The target is the UPF0178 protein MJA45_10760 from Paenibacillaceae: MTNKVIVDADACPVKPEIVRTASAFGIEVWMVASFDHRLAPAEGVKVIQVDRSDQSVDLYIANRIGKGDILVTQDFGLATIGLAKQAVVLSNRGQVYTDRTINFLLENRHEQAKKRRGGKHTKGPRPFTDEDRQRFQQTLTKVLKVLQENLQV

The starting design is a 92-residue helical minibinder: SEERFLKLLEKLAEEADEFDARELMVLIALAQIFAEEAADDKELVARLSKQKEKLTKELRKKYPEYSDKDIEEAYKEYKVIFEAMFEEEEEQ

The predicted pose of the binder on its target:
């Protein structure tokens, strides 16, 4: 079975980083989009255009993601479905979510709760920065190195 | 958003008999989390709760070894992920 990087592409700001990094490791990228916008063809990139509703992208991904695949998304619902299917989930900002990550977050819950003071219910998403972009690329590289090492028996 | 997730959940629930216990417990947990987030929209809460109930019945039917405690533990675990992803997006 060949693993892939599958991307919730409609709102993904790191598409160039995904393509560049995945190309370096020879892993296929599936860009799933609900828009009638053209994504540029690239070697190792499979572009999937689905219906123009958001649930069509989510449903396509949910039915195609498999164990050990890498899912790139900022959507909590889709991310958690990916985890249920034993994928490695990366946020657009370079956070990794796995079953192992859940345990770490549970153990550190008190420290994080102290840092969450403020009106989070009134705030919108923070801007996407060059630091976020760099963190994402570094994290994806790390994840793909682990995948490559696990394939070397 | 809650409405985007509800639409996905309704489609997935049509094939609930295709899911294993882990997948069912995740969907049940997500339905509860999104119902809590949609509290100001009573119709959306009711629809999410209906799907949660349907999925819970399927879990009990196919995987009776799983208890209400198992469902609650799954909810707690995925709620932690929800909070982490929310903090990741929160404007400083």
């Amino acid at each position: 079975m060949t693993n892939k990087v599958i991307v919730d592409a409609d709102a993904c700001p790191v598409k160039p980083e995904i393509v560049r990094t995945a190309s370096a490791f020879g892993i296929e990228v599936w860009m799933v989009a609900s828009f009638d916008h053209r994504l540029a063809p690239a070697e190792g990139v499979k572009v999937i255009q689905v219906d123009r509703s958001d649930q069509s992208v989510d449903l396509y991904i949910a039915n195609r993601i498999g164990k050990g695949d890498i899912l790139v998304t900022q959507d909590f619902g889709l991310a958690t479905i990916g985890l249920a299917k034993q994928a490695v989930v990366l946020s657009n900002r370079g956070q990794v979510y796995t079953d192992r990550t859940i345990n770490f977050l549970l153990e550190n819950r008190h420290e994080q709760a102290k840092k969450r003071r403020g009106g989070k219910h009134t705030k919108g998403p923070r801007p996407f920065t060059d630091e976020d972009r760099q963190r994402f690329q570094q994290t994806l590289t790390k994840v793909l190195k682990v995948l490559q090492e696990n394939l070397q028996v | 958003s809650e409405e985007r997730f509800l639409k996905l959940l309704e489609k997935l629930a049509e094939e609930a008999d295709e899911f294993d216990a882990r997948e069912l417990m995740v969907l049940i947990a997500l339905a509860q989390i999104f119902a809590e987030e949609a509290a100001d929209d009573k119709e959306l809460v009711a629809r999410l709760s209906k799907q949660k109930e349907k999925l819970t019945k399927e879990l009990r039917k196919k995987y009776p070894e799983y208890s209400d405690k198992d469902i609650e533990e799954a909810y707690k675990e995925y709620k932690v992920i929800f909070e982490a992803m929310f903090e990741e997006e929160e404007e400083q």

The site centres on target Phe76, Thr80 and Ile81, flanked by charged target residues including Asp58, Arg93 and Asp99. Every structure and outcome here is computed, and none has been confirmed by experiment. Each round mutates the best design so far, the incumbent. Residues belong to the binder unless marked as the target's.

Lys7 touches target Gln55, while Arg22 salt-bridges target Asp99 and hydrogen-bonds to the backbone of target Leu83 and Ala84. Which direction does predicted binding move with p.Lys7Gln and p.Arg22Lys? Sharply downward. The binder cannot be placed reliably. Lysine keeps the charge but may fail to reproduce arginine's hydrogen bonds, though either mutation could be responsible.

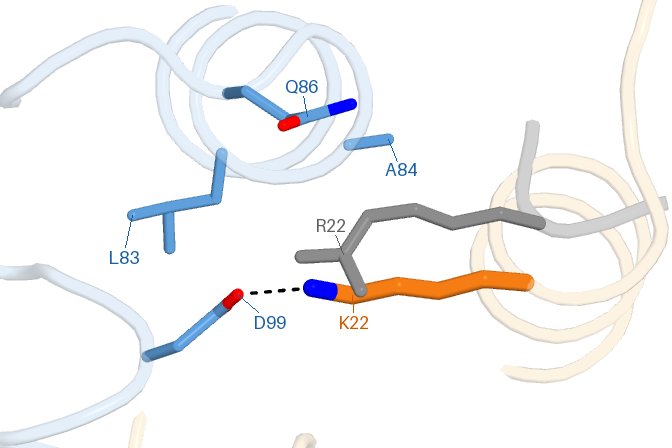
Here is p.Arg22Lys, old side chain gray and new orange, with target Leu83, Ala84 and Asp99 in blue. Throughout, dashed lines are the polar contacts of just the one model drawn; only those that persist from model to model count as bonds in the text.

Leu30 rests against target Phe76 and Thr80, and Glu91 against target Lys123 and Arg126. Does a variant with p.Leu30Ala and p.Glu91Asp at least equal the incumbent? Yes, it roughly matches it in the prediction, without replacing it. Ala30 reaches only target Thr80, suggesting that leucine's bulk is dispensable.

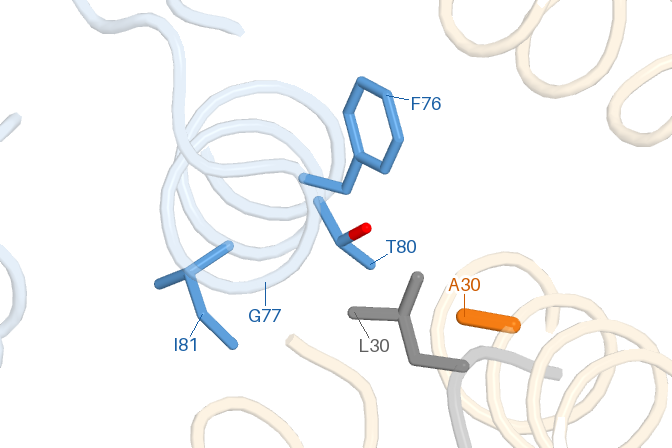
The p.Leu30Ala site is shown with target Phe76 and Thr80.

Arg22 holds its polar network, and Ala84 touches target Leu105. Is p.Arg22Phe with p.Ala84Val an upgrade? No, it is a large predicted downgrade. No dependable arrangement emerges, plausibly because phenylalanine offers neither arginine's charge nor its hydrogen bonds.

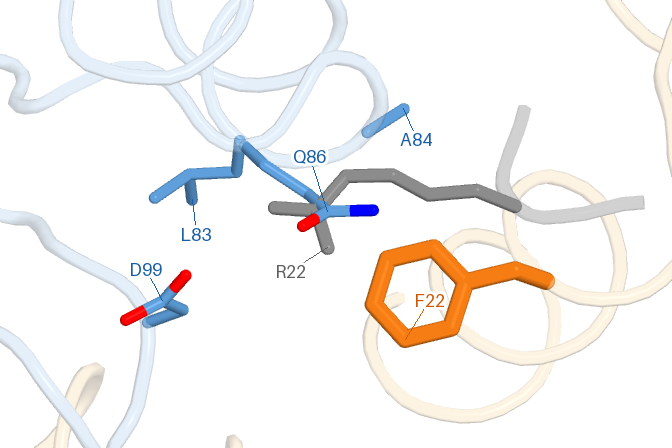
Target Leu83, Ala84 and Asp99 appear with p.Arg22Phe.

Met85 nestles among target Gln74, Phe76, Ala79 and Tyr97, while Glu90 grazes target Arg126. Do p.Met85Asn and p.Glu90Asp make a better binder? No, a far worse one is predicted. Its placement is uncertain, but short, polar asparagine probably suits this largely nonpolar pocket poorly.

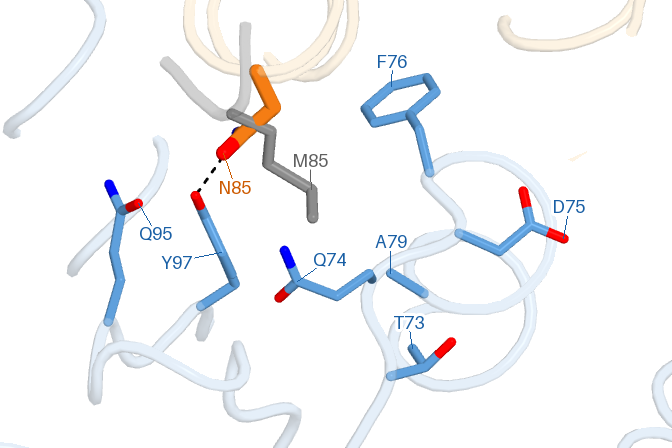
Here p.Met85Asn is drawn with target Gln74, Phe76, Ala79 and Tyr97.

Arg22 still pairs with target Asp99, and Met85 fills its pocket. Do p.Arg22Lys and p.Met85Gln weaken or strengthen predicted binding? They weaken it greatly. Again no trustworthy complex forms. Glutamine approaches methionine's length, so its polarity may matter, although the lysine could explain the loss too.

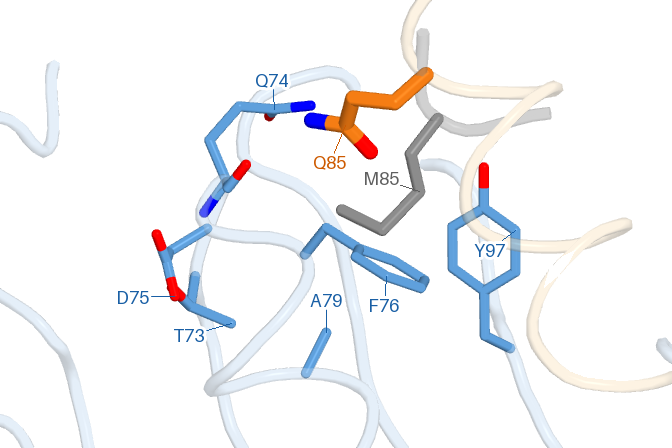
The p.Met85Gln variant is laid onto the earlier pose, beside target Phe76 and Tyr97.

Phe82 leans on target Phe76, and Glu91 on target Lys123 and Arg126. Can you tell how binding shifts, if at all, with p.Phe82Tyr and p.Glu91Asn? It shifts upward in the prediction, and both mutations join the incumbent. Tyr82 keeps its aromatic contact and hydrogen-bonds to the backbone of target Gly119, while Asn91 keeps the same neighbours. The added hydroxyl may help, but its effect is not isolated.

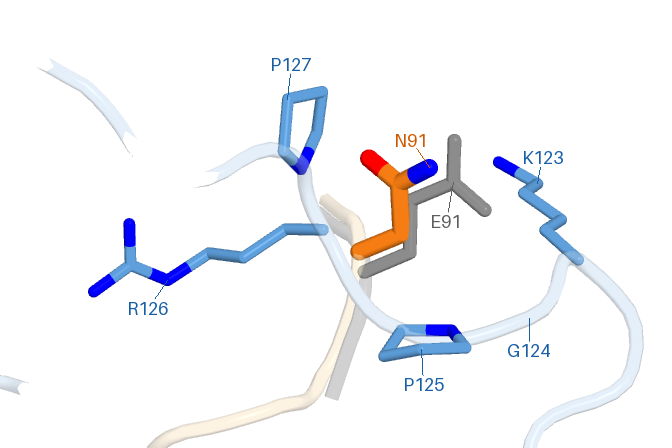
Target Lys123, Pro125 and Arg126 accompany p.Glu91Asn.

Tyr78 touches target Thr80, and Phe86 lies along target Gly119, Lys120 and His121. Which way does modelled binding move with p.Tyr78Phe and p.Phe86Glu? Downward. Phe78 adds target Leu83, but Glu86 makes no lasting contact, so losing the ring against the target loop seems the likelier cost.

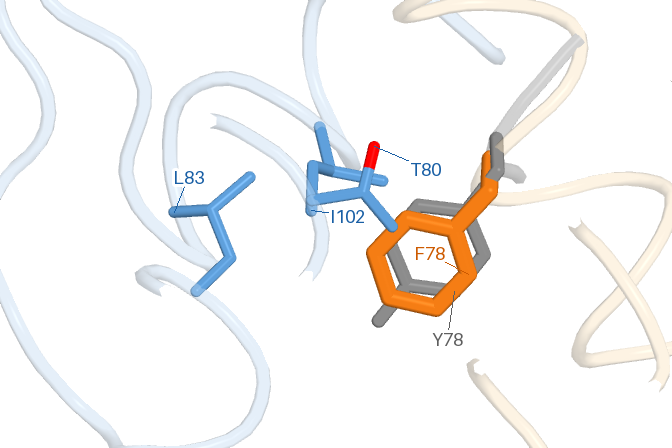
The p.Tyr78Phe site is shown with target Thr80, Leu83 and Ile102.

Ala46 has no stable target partner, and Glu90 skims target His121 and Arg126. Does p.Ala46Ser with p.Glu90Lys clear the incumbent's bar? No, it is predicted to fall far short. Ser46 stays unengaged and Lys90 marginal, while Phe86 loses target Gly119 and His121. Added positive charge may disturb this basic loop, though the contacts hardly explain so large a drop.

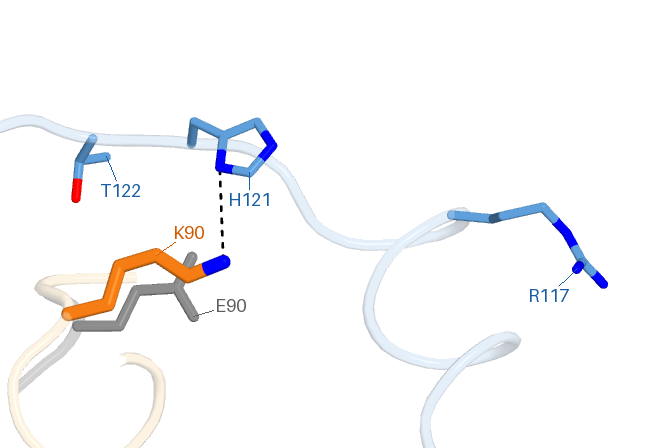
Here p.Glu90Lys appears with target Arg117, His121 and Thr122.

Ala21 makes no lasting target contact, while Leu30 covers target Phe76, Gly77 and Thr80. Is p.Ala21Pro with p.Leu30Thr an upgrade? Yes, a large predicted one, and both are carried forward. Thr30 hydrogen-bonds to target Thr80, plausibly giving its hydroxyl a partner that leucine and alanine cannot. Pro21 stays off the target but might shape the second helix, so the credit cannot be divided.

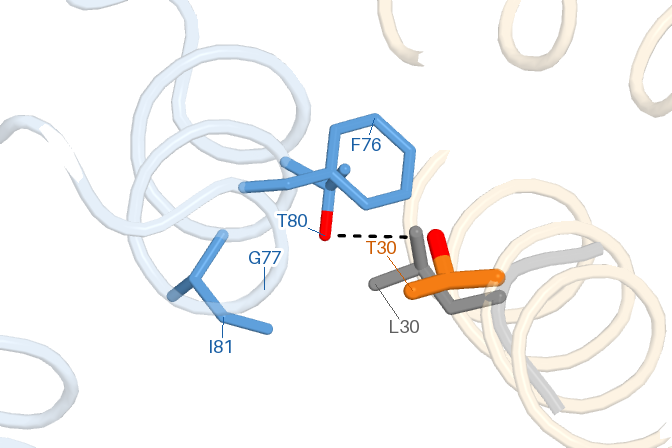
Target Phe76, Gly77 and Thr80 are drawn with p.Leu30Thr.

Arg22 retains its salt bridge and backbone bonds, and Tyr78 now meets target Thr80 and Leu83. Do p.Arg22Lys and p.Tyr78Pro improve the binder? No, its predicted binding is far worse. Both positions lose steady contact and the binder shifts. Proline probably distorts the fourth helix, compounding the loss of arginine.

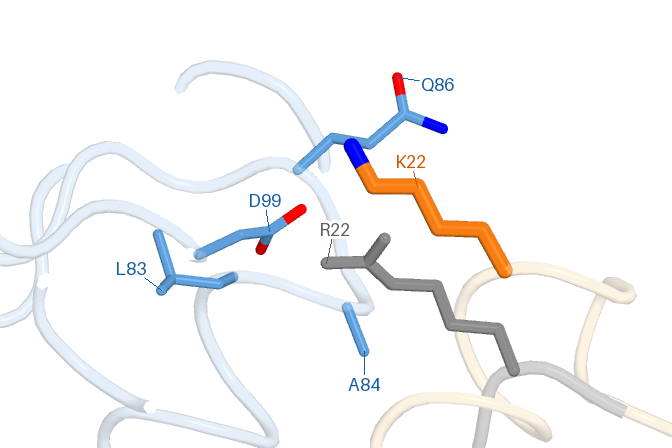
This view shows p.Arg22Lys with target Leu83, Gln86 and Asp99.

Tyr82 now contacts only target Phe76, while Glu89 hydrogen-bonds to target Gln74 and Arg126 and salt-bridges target Arg93. Do p.Tyr82Phe and p.Glu89Arg weaken or strengthen computed binding? They weaken it. Phe82 preserves the ring contact, but Arg89 merely brushes target Pro125 and Arg126. Reversing the charge beside target Arg93 is the likely problem.

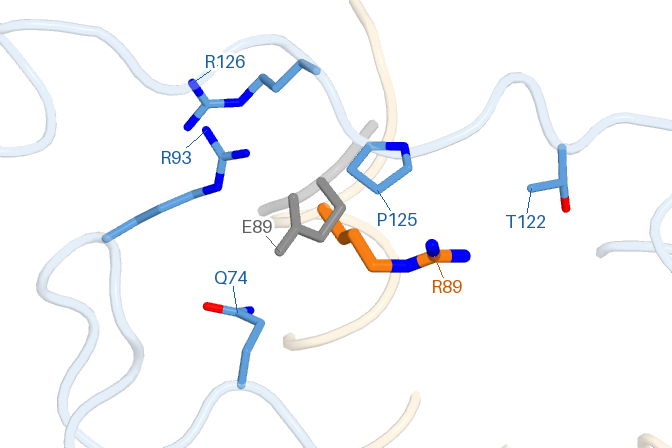
Target Gln74, Arg93 and Arg126 appear with p.Glu89Arg.

Arg22 links target Asp99 to the target backbone, and Asn91 touches target Arg126. Could you say how binding shifts with p.Arg22Tyr and p.Asn91Tyr? The prediction shifts downward. Tyr22 only rests on target Ala84, and Tyr91 finds no steady partner. The missing arginine network again seems costly.

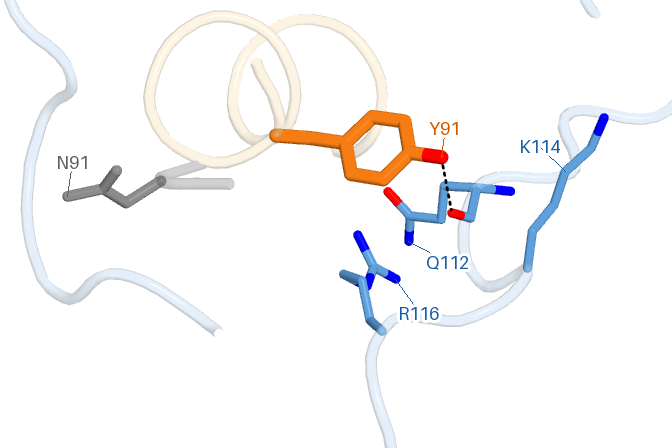
For p.Asn91Tyr, the old binder is laid onto the new pose, with target Gln112, Lys114 and Arg116.

Arg4 salt-bridges target Asp8, Asp58 and Asp75, and Ala84 touches target Tyr97 and Leu105. Where does predicted binding go with p.Arg4Lys and p.Ala84Ile? Downward. Ile84 keeps the same partners, but Lys4 loses target Asp8. Arginine's broad charged group probably spans this acidic cluster better.

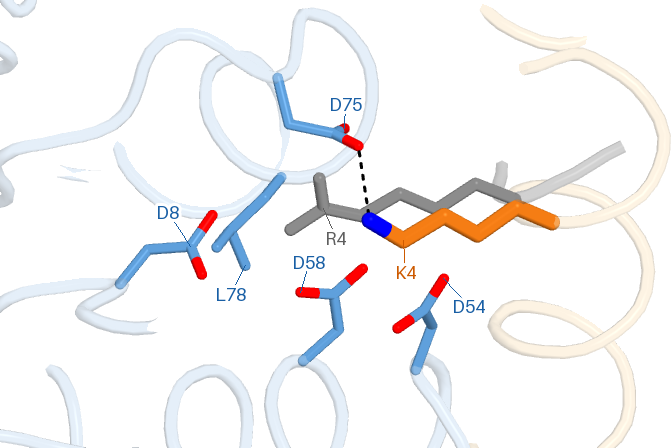
Here p.Arg4Lys is drawn with target Asp8, Asp58 and Asp75.

Phe5 sits against target Gly77, and Asn91 against target Arg126. Does p.Phe5Pro with p.Asn91Phe at least match the incumbent? No, the prediction falls far short. Phe91 spreads along the target loop, but Pro5 only grazes target Gln55, and Leu8 loses target Ile81. Proline may unsettle the first helix.

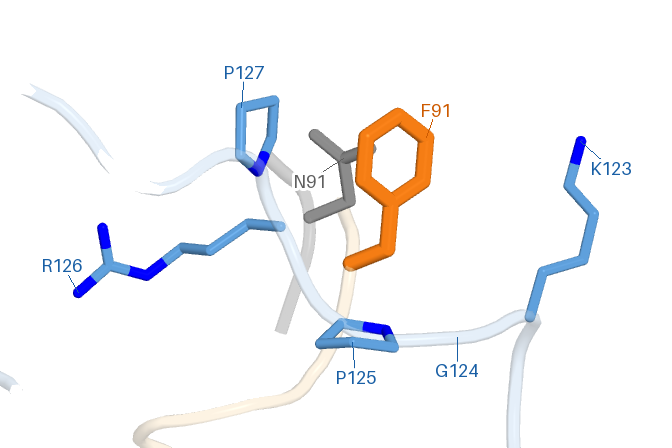
Target Lys123, Pro125, Arg126 and Pro127 accompany p.Asn91Phe.

Glu23 touches target Ala84 and salt-bridges target Lys85, while Glu87 has no regular partner. Is p.Glu23Arg with p.Glu87Gln an upgrade? No, it is a predicted sideways move, and the incumbent stays. Arg23 lies against target Lys85 despite their like charges, and Gln87 skims target Gln112. That salt bridge apparently contributes little.

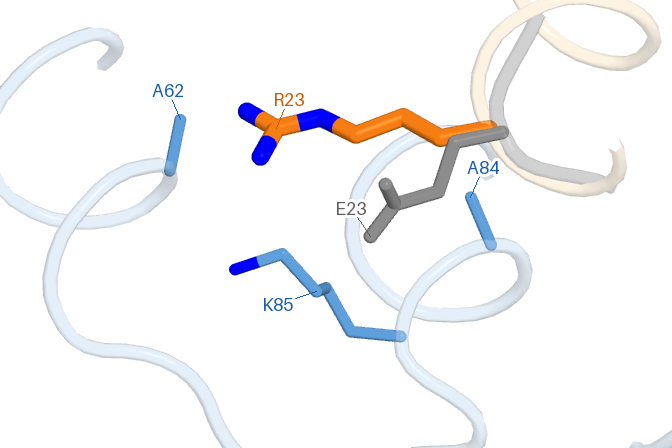
The p.Glu23Arg site is shown with target Ala84 and Lys85.

Leu8 contacts target Asp58, Leu59 and Ile81, while Glu83 brushes target Lys114. Do p.Leu8Phe and p.Glu83Tyr make a better binder? No, predicted binding is about the same, and neither is kept. Phe8 adds target Ala62 and Tyr83 meets target Arg116, but Arg22 loses its bond to target Ala84, perhaps offsetting those gains.

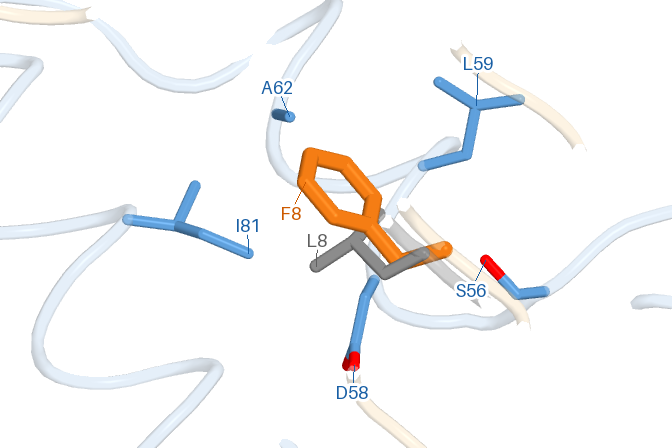
Target Asp58, Leu59, Ala62 and Ile81 appear with p.Leu8Phe.

Phe5 touches target Gly77, and Glu77 touches target Ile102. Do p.Phe5Tyr and p.Glu77Arg weaken or strengthen modelled binding? Neither; it holds about steady, and the incumbent remains. Tyr5 keeps its contact, while Arg77 salt-bridges target Asp99 and hydrogen-bonds to target Asn103. These new bonds may only repay the cost of displacing water.

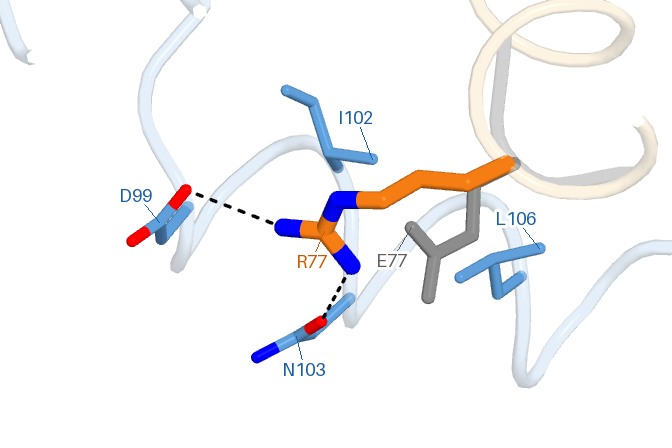
Here p.Glu77Arg is drawn with target Asp99, Ile102 and Asn103.

Glu87 is unengaged, whereas Glu88 hydrogen-bonds to target Gln74, Ser91 and Tyr97. Can you tell how binding shifts with p.Glu87Trp and p.Glu88Lys? It shifts steeply downward in the prediction. Trp87 reaches target Arg117, but Lys88 scarcely meets target Gln95 and the binder moves. Lysine cannot accept glutamate's hydrogen bonds, a likely cause.

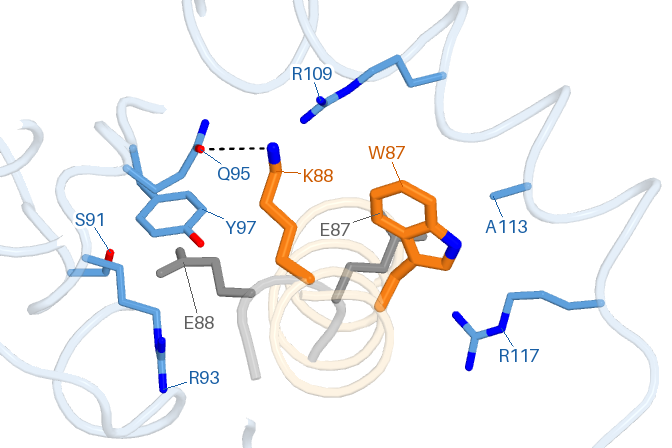
Both p.Glu88Lys and p.Glu87Trp are shown with target Ser91, Gln95, Tyr97 and Arg117.

The best design carries p.Ala21Pro, p.Leu30Thr, p.Phe82Tyr and p.Glu91Asn, with a confidently modelled interface and far better predicted binding than the start: SEERFLKLLEKLAEEADEFDPRELMVLIATAQIFAEEAADDKELVARLSKQKEKLTKELRKKYPEYSDKDIEEAYKEYKVIYEAMFEEEENQ

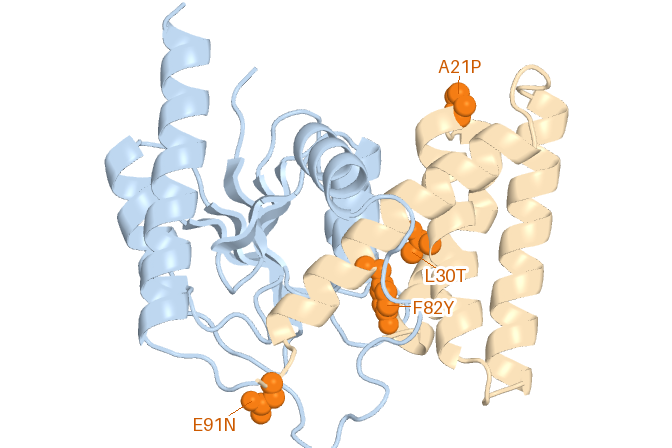
The final complex shows the target in pale blue, the binder in pale orange and the changed side chains as orange spheres.

Against this target, the predictions favor a nonpolar centre ringed by specific polar anchors. Ile33, Phe34, Ile81, Tyr82 and Met85 gather around target Phe76, and Phe86 lays a ring against the target loop. Around them, the preferred anchors are arginine at 4 for the acidic cluster, arginine at 22 for target Asp99 and the nearby backbone, and glutamates at 88 and 89 for target Gln74, Ser91, Arg93 and Tyr97. A small hydroxyl side chain at 30 is favored together with Pro21, as is Tyr82 together with Asn91.

Because the mutations come in pairs, individual preferences remain inferences. The predictions argue against lysine in place of the anchoring arginines, polar residues at 85, positive charge at 88 to 90, and proline at 5 or 78. Positions 8, 23, 77 and 83 appear more tolerant, but extra contacts there bring no clear predicted gain.